The target is a bacterial metallopeptidase family protein.

Target sequence: MTFKVSKEEFERLVGKAVDALPRKFAKILKEEVPVVVRFRPARDEKKNLGLEEDELLLGLSTGPVKGGRVLEDSGGQEPPMIHLFQGDIEESSDSRAGLEREVRMTLIHELGHYLGMTEEDMERLGYE

Starting minibinder sequence: PINGDMSFAEMFRYRNESLAGIEDPAERIEAFLEELRRALEEAETEEERRRLEQAIRVARWMLRQGPDVADGTVVV

Backbone model:
């Protein structure tokens, strides 16, 4: 029993979750680290993380962490990005409230990795 | 047209709206990259250049990952 929404509605929920964060964090996502919505992780993304095909990957943070290699050069550097996987997030939720919570928690977890936050700080932000 | 004052979401919205006639995601990203490179030539501040260069890196990364990633939506 999964709760599913359209791609457009999911994107709106993500934007809502970003706007509900404290201003300094929302600004980081709007100006430094793009948030990309995708439906499913690529097969090799799960393989590289050691996940089985039937394991869910709700989000992924790629590229350098804040203050990392972003300042070195413009060539083949991988950019910082946060990925949210709509299909996998929906499979972990069975209600609209659950979906919204999972989007928020996944977003905070991936943002926290980019910022070097502790698990305690991430949980505190998620309950606020 | 794309310019250095736009946010990531605004730039990628341009891709989705103005380049929607290009149905192949990879070709759409290639066209988007051309627009970004043109905007970069016109950028006058380091902030504008930095933002455009980052958008170019994101678009190139999406292109390298394949069509499923290339069709992803940048929300913010």
């Amino acid at each position: 029993m999964t709760f599913k929404v359209s791609k457009e509605e999911f994107e709106r929920l993500v934007g809502k979750a970003v706007d509900a964060l404290p201003r300094k964090f929302a600004k980081i996502l709007k100006e430094e680290v793009p948030v990309v919505v995708r439906f499913r992780p690529a097969r090799d993304e799960k393989k590289n993380l050691g996940l089985e095909e039937d394991e869910l990957l709700l989000g992924l943070s790629t590229g350098p962490v804040k203050g990392g290699r972003v300042l070195e050069d413009s060539g083949g550097q991988e950019p910082p990005m946060i990925h949210l996987f709509q299909g996998d997030i929906e499979e972990s939720s069975d209600s609209r409230a659950g979906l919204e919570r999972e989007v928020r928690m996944t977003l905070i977890h991936e943002l926290g990795h980019y910022l070097g936050m502790t698990e305690e700080d991430m949980e505190r932000l998620g309950y606020e | 047209p794309i310019n250095g004052d736009m946010s990531f979401a605004e730039m990628f919205r341009y891709r989705n709206e103005s380049l929607a006639g290009i149905e192949d995601p990879a070709e759409r990203i290639e066209a988007f990259l051309e627009e970004l490179r043109r905007a970069l030539e016109e950028a006058e501040t380091e902030e504008e250049r930095r933002r455009l260069e980052q958008a170019i890196r994101v678009a190139r990364w999406m292109l390298r990952q394949g069509p499923d990633v290339a069709d992803g939506t940048v929300v913010v």

The structures and binding effects described here all come from computation, and none has been measured.

What happens if the binder's Asp71, a loop residue that grazes the target's Lys7, becomes Asn? The variant is expected to bind about as well as the parent, meaning the best design so far, which stays in place unless a trial improves on it. Asn71 is just as marginal a neighbour to that lysine, so the charge seems to matter little.

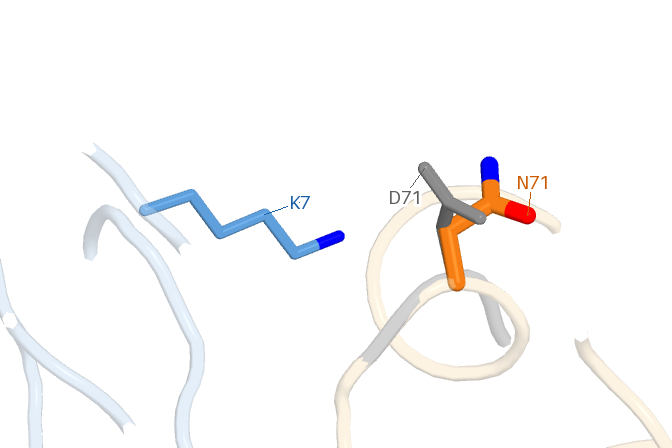
Asp71 to Asn near the target's Lys7, with the old side chain gray, the new one orange and target residues blue. The close-ups each come from a single predicted structure, whose polar contacts are dashed; the text counts only contacts that most of the models share.

In the same loop, Val69 only brushes the target's Arg38, so what does Val69 to Asp do? It is expected to give a weaker binder. No reliable pose emerges, leaving no contacts to explain the result, but a nearby opposite charge evidently guarantees nothing.

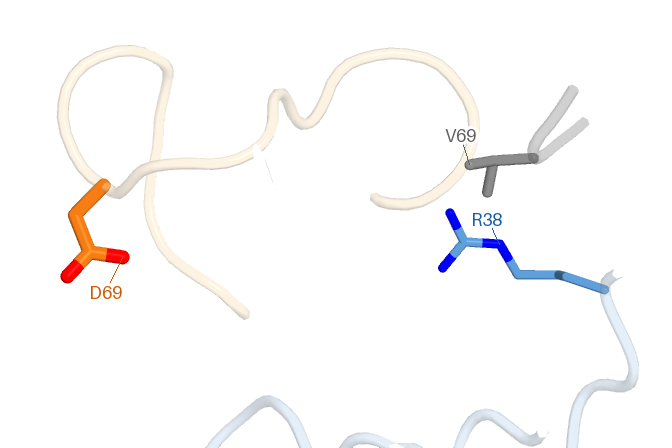
Val69 to Asp, laid onto the parent's pose beside the target's Arg38.

How does the binder respond when Arg57, which rests on the target's Pro79 from helix 3, changes to His? Predicted binding is about the same. His57 keeps the proline contact, touches the target's Gln77 and hydrogen-bonds to its backbone. Contacts elsewhere are both gained and lost, and the changes may cancel.

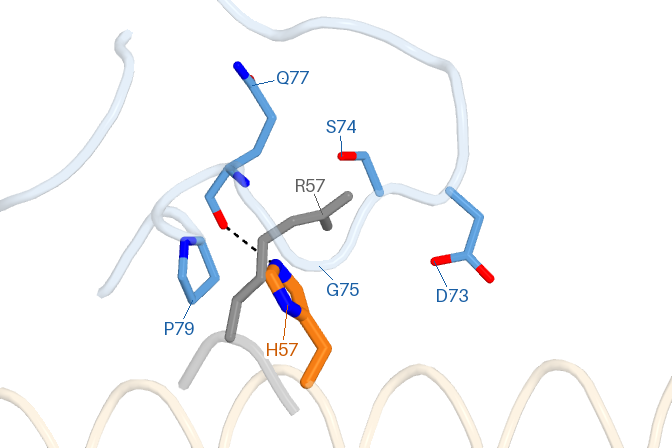
Arg57 to His, with the target's Gly75, Gln77 and Pro79.

Further along helix 3, Met62 lies against the target's Val36. What comes of Met62 to Phe? This design is expected to be a stronger binder and becomes the parent. Phe62 meets the same valine, and a rigid ring probably covers this hydrophobic spot better than flexible methionine.

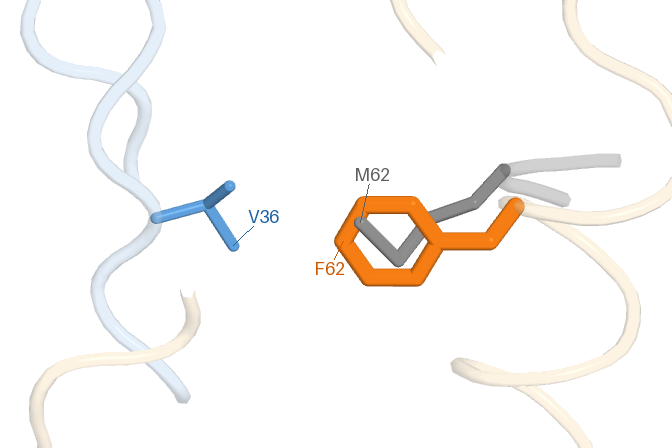
Met62 to Phe beside the target's Val36.

Phe8, in the binder's helix 1, contacts the target's Glu31 and Pro34. What about Phe8 to Glu? A far weaker binder is expected, and the variant cannot be placed on the target with confidence. Glutamate plausibly removes nonpolar cover from the proline while bringing negative charge toward the target's Glu31 and Glu32.

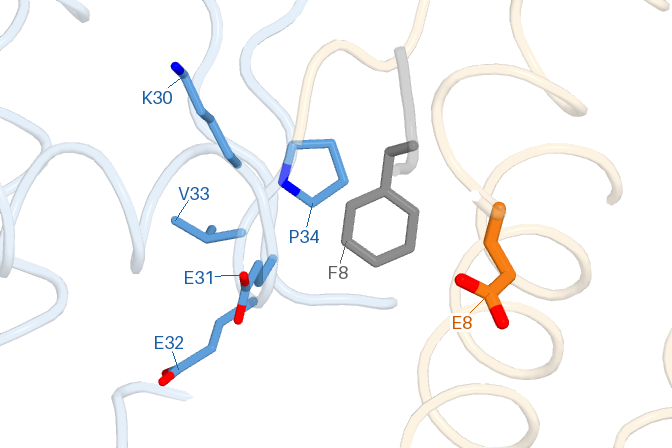
Phe8 to Glu, laid onto the parent's pose, with target residues Lys30 through Pro34.

Does Glu53 to Arg matter, at a helix 3 position with no lasting target contact? Expected binding hardly moves. Arg53 forms a salt bridge with the target's Glu72, but the cost of shedding water and ordering a long side chain may offset it.

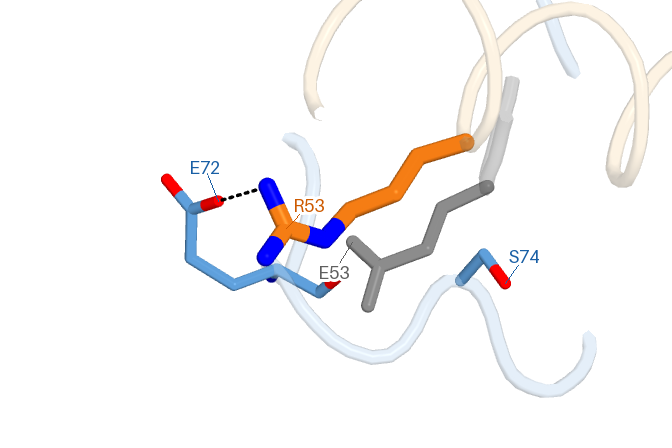
Glu53 to Arg, with the target's Glu72 and Ser74.

The binder's loop residue Ala70 also lacks a regular partner, so what follows from Ala70 to Val? The variant is expected to be neither stronger nor weaker. Val70 likewise finds nothing to hold, and the binder's Val76 loses touch with the target's Lys30 at no apparent cost.

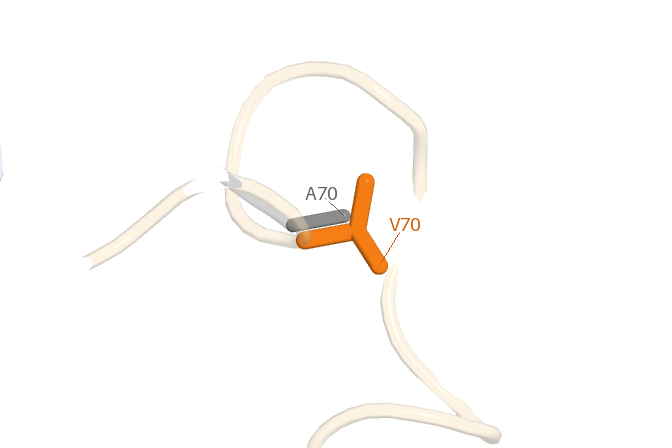
Ala70 to Val, with no target residue near enough to draw.

In the current parent, the binder's Val69 sits against the target's Arg38. How does Val69 to Trp fare? The prediction is for a weaker binder. Trp69 reaches the same arginine without adding a partner, and the binder's Val76 again leaves the target's Lys30. Together with the Asp result, this suggests that the site prefers a compact, nonpolar side chain.

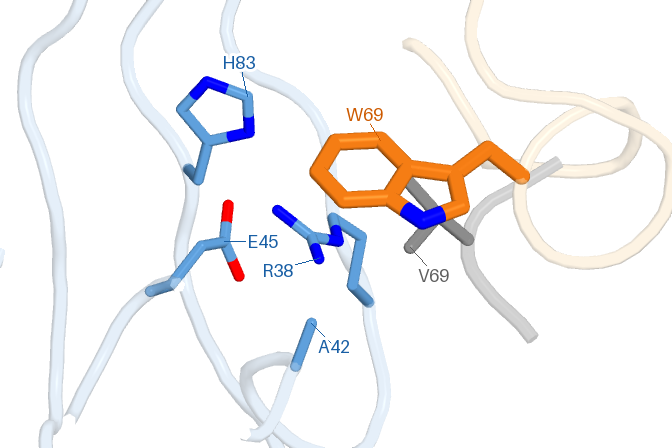
Val69 to Trp, with the target's Arg38, Ala42, Glu45 and His83.

Thr73, in the binder's strand, pairs backbone to backbone with the target's Val37 and also touches and hydrogen-bonds to its Glu11. What does Thr73 to Ile change? Very little, in predicted strength. Ile73 keeps the backbone pairing and leans on the target's Lys7 and Glu11, so the hydroxyl's hydrogen bond appears replaceable.

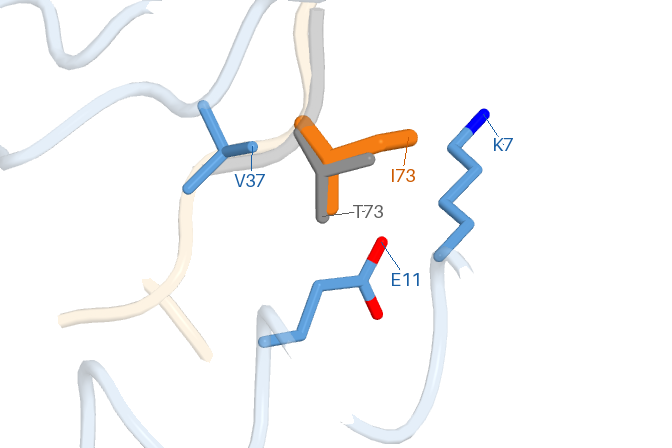
Thr73 to Ile, with the target's Lys7, Glu11 and Val37.

What if Arg60 in helix 3, which hydrogen-bonds to the backbone of the target's Gly75, becomes Glu? The variant is expected to match the parent. Glu60 has no persistent target contact, which suggests that the arginine's bond contributes little.

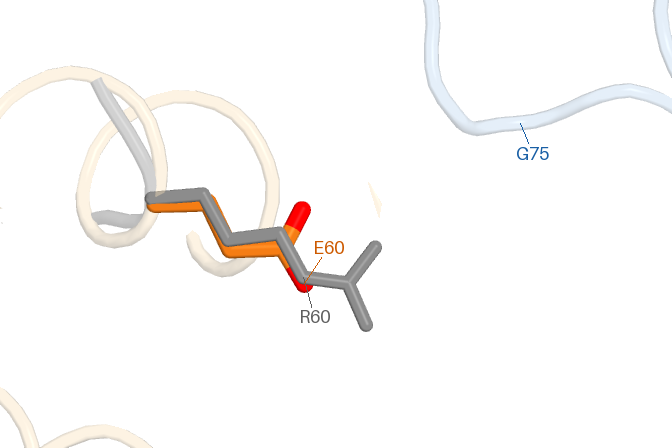
Arg60 to Glu near the target's Gly75.

The binder's Val58 nestles against the target's Pro79 and Met81. Does Val58 to Ile make a difference? A comparable binder is expected. Ile58 keeps the target's Pro79 but exchanges Met81 for Pro34, apparently an even trade of hydrophobic contacts.

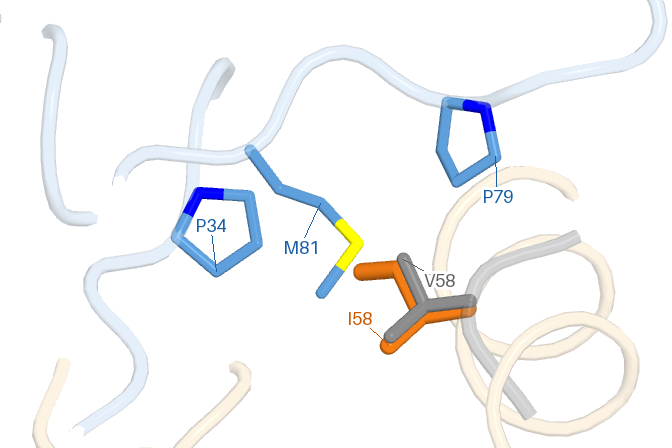
Val58 to Ile among the target's Pro34, Pro79 and Met81.

What of Ser7 to Gln, at a binder loop position with no consistent target contact? Predicted binding stays level. The longer Gln7 reaches the target's Lys30, but touching a flexible lysine probably adds little.

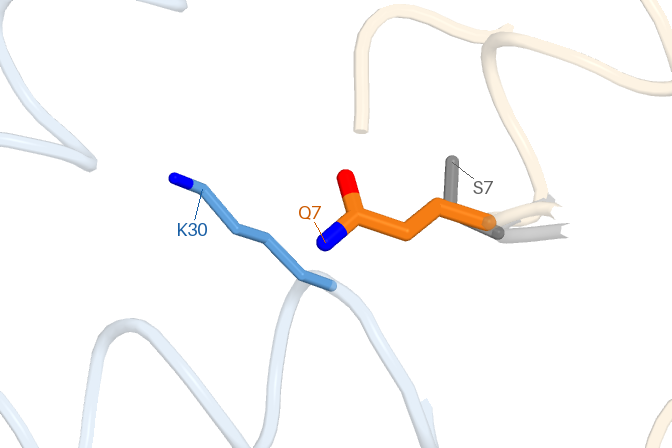
Ser7 to Gln beside the target's Lys30.

Back where helix 3 meets the target's Pro79, what does Arg57 to Tyr do? This variant is expected to be a weaker binder. Tyr57 touches the target's Gln77 and Pro79, as the tolerated histidine does, but lacks histidine's backbone hydrogen bond. The larger ring may suit this target loop less well than histidine or a flexible arginine.

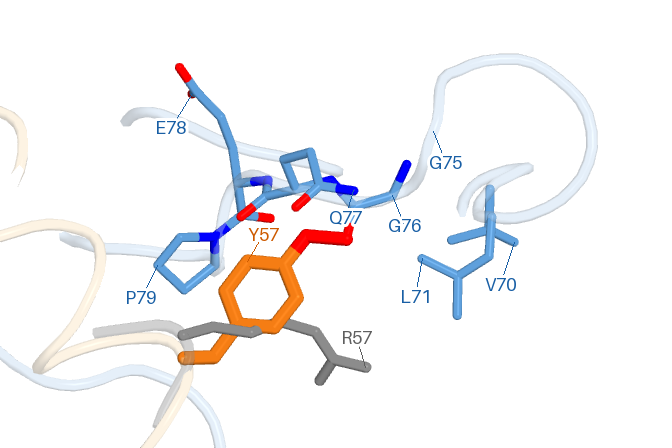
Arg57 to Tyr, with target residues including Gln77, Glu78 and Pro79.

Val74, in the binder's strand, skims the target's Pro34, Val35 and Val36. How does Val74 to Phe turn out? Binding is predicted to weaken. Phe74 settles against the target's Pro34 and Val36, but the binder's Phe62 loses that valine and its Phe8 loses the target's Glu31. The new ring seems to crowd out useful neighbours.

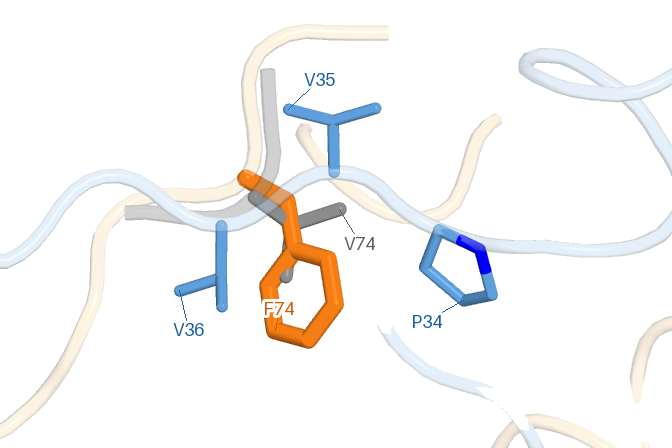
Val74 to Phe, with the target's Pro34, Val35 and Val36.

What happens with Phe8 to Leu, replacing the binder's ring that touches the target's Glu31 and Pro34? A stronger binder is expected, and the mutation joins Phe62 in the parent. Leu8 contacts only the proline. It may provide the nonpolar cover that glutamate cannot, while fitting beside the target's charged residues more easily than phenylalanine.

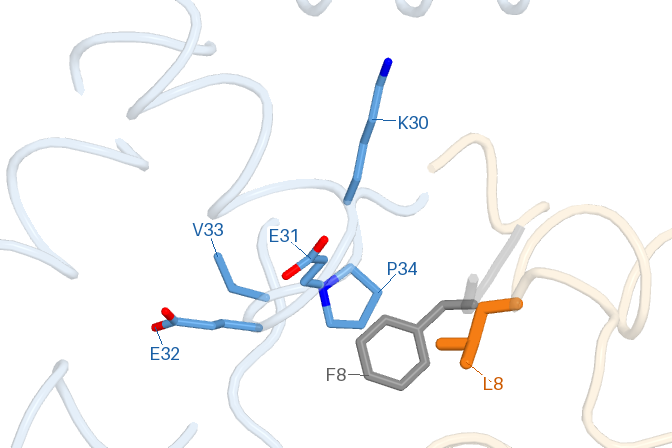
Phe8 to Leu, with target residues Lys30 through Pro34.

Asn16, also in helix 1, has no stable contact with the target. What does Asn16 to Arg bring? The variant is expected to be a stronger binder, so Arg16 is carried forward. It forms a salt bridge with the target's Glu11, which gives up its hydrogen bond to the binder's Thr73. The binder's Asp71 also gains hydrogen bonds with the target's Lys7 and Phe39, so the benefit may reflect both charge pairing and a better-seated loop.

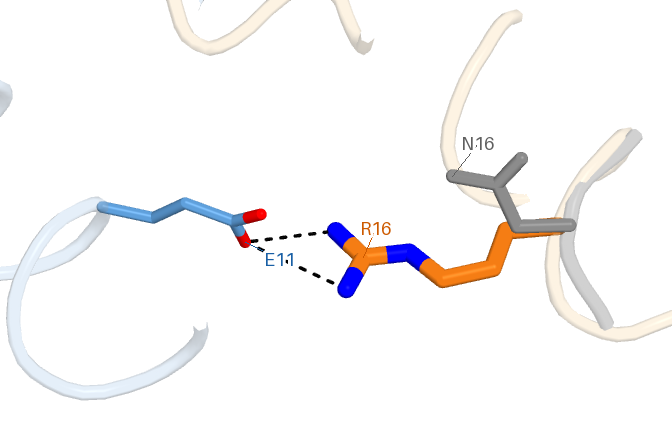
Asn16 to Arg beside the target's Glu11.

From helix 3, Gln54 hydrogen-bonds to the backbone of the target's Glu32 and touches its Pro34. What is the effect of Gln54 to Thr? The result is expected to be a weaker binder. Thr54 scarcely reaches the proline and loses the hydrogen bond, probably because it is too short. The bond between the binder's Asp71 and the target's Phe39 also disappears.

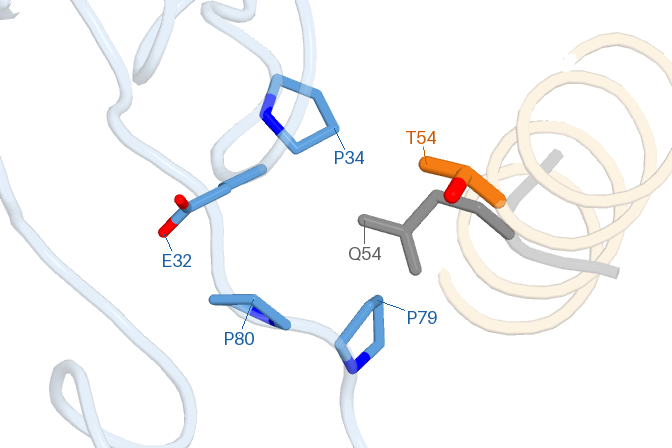
Gln54 to Thr, with the target's Glu32, Pro34, Pro79 and Pro80.

With Arg16 now in the binder, what if Leu8, resting on the target's Pro34, returns to Phe? Weaker binding is predicted. Phe8 spreads over the target's Lys30, Glu31, Glu32 and Pro34, yet the Arg16 salt bridge breaks and the binder's Glu47 comes close to the target's like-charged Glu31. The ring may shift the binder into a less favorable position.

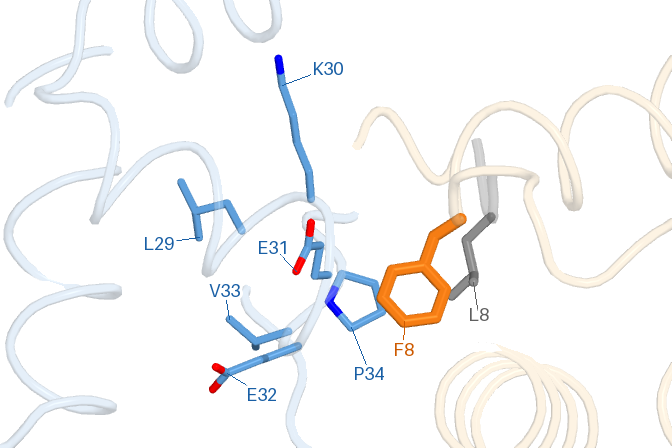
Leu8 to Phe, with target residues Leu29 through Pro34.

The binder's Thr73 now holds the target only through backbone pairing with Val37. Where does Thr73 to Ser lead? It is expected to make a weaker binder. Ser73 keeps the pairing and hydrogen-bonds to the target's Glu11, but the binder's Asp71, Val75 and Val76 all lose contacts. Since isoleucine is tolerated in an earlier parent, the useful feature is probably beta-branching, which favors a strand conformation.

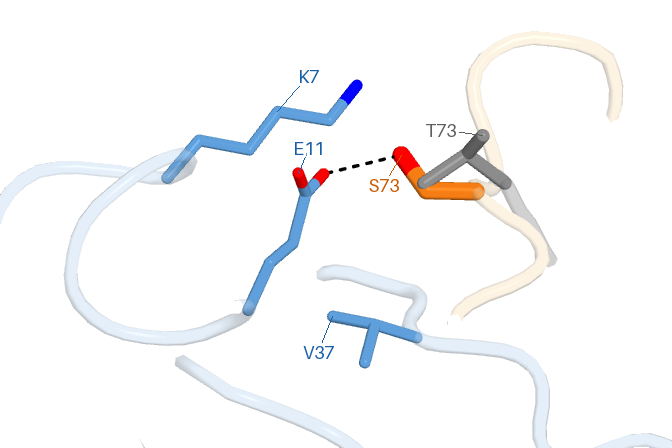
Thr73 to Ser, with the target's Lys7, Glu11 and Val37.

The best design overall combines Phe8 to Leu, Asn16 to Arg and Met62 to Phe. It is expected to be a far stronger binder than the starting design, and its interface is modelled with confidence.

Final sequence: PINGDMSLAEMFRYRRESLAGIEDPAERIEAFLEELRRALEEAETEEERRRLEQAIRVARWFLRQGPDVADGTVVV

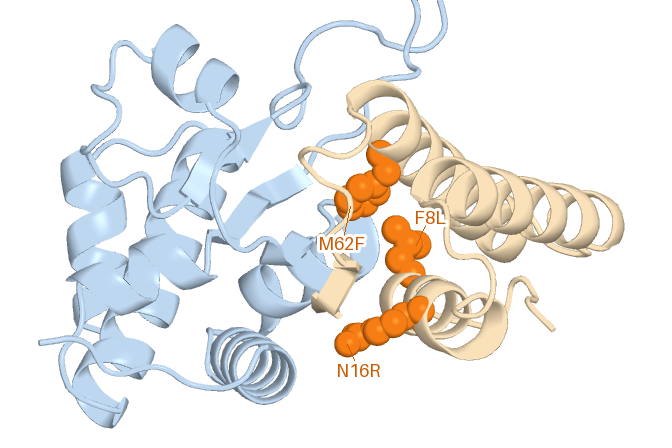
The final complex, with the target pale blue, the binder pale orange and side chains that differ from the start as orange spheres.

Against this target, the predictions favor a binder strand whose backbone pairs with the target's Val35 and Val37. Binder position 73 suits a beta-branched residue, while Val75 and Val76, never varied here, cover hydrophobic target residues including Val14, Val18 and Leu29. On helix 3, the favored pattern is Phe62 over the target's Val36, Val or Ile at 58 and Arg or His at 57 against its Pro79, and Gln54 reaching its Glu32 backbone. The binder's Trp61, also unvaried, lies on the target's Met81 and His83. Helix 1 does best with Leu8 on the target's Pro34 and a positive Arg16 facing its Glu11.

The predictions disfavor acidic residues at binder positions 8 and 69, large rings at 8, 57, 69 and 74, and smaller side chains at 54 and 73. Added contacts alone often change little, and they can be a poor trade when they displace existing ones.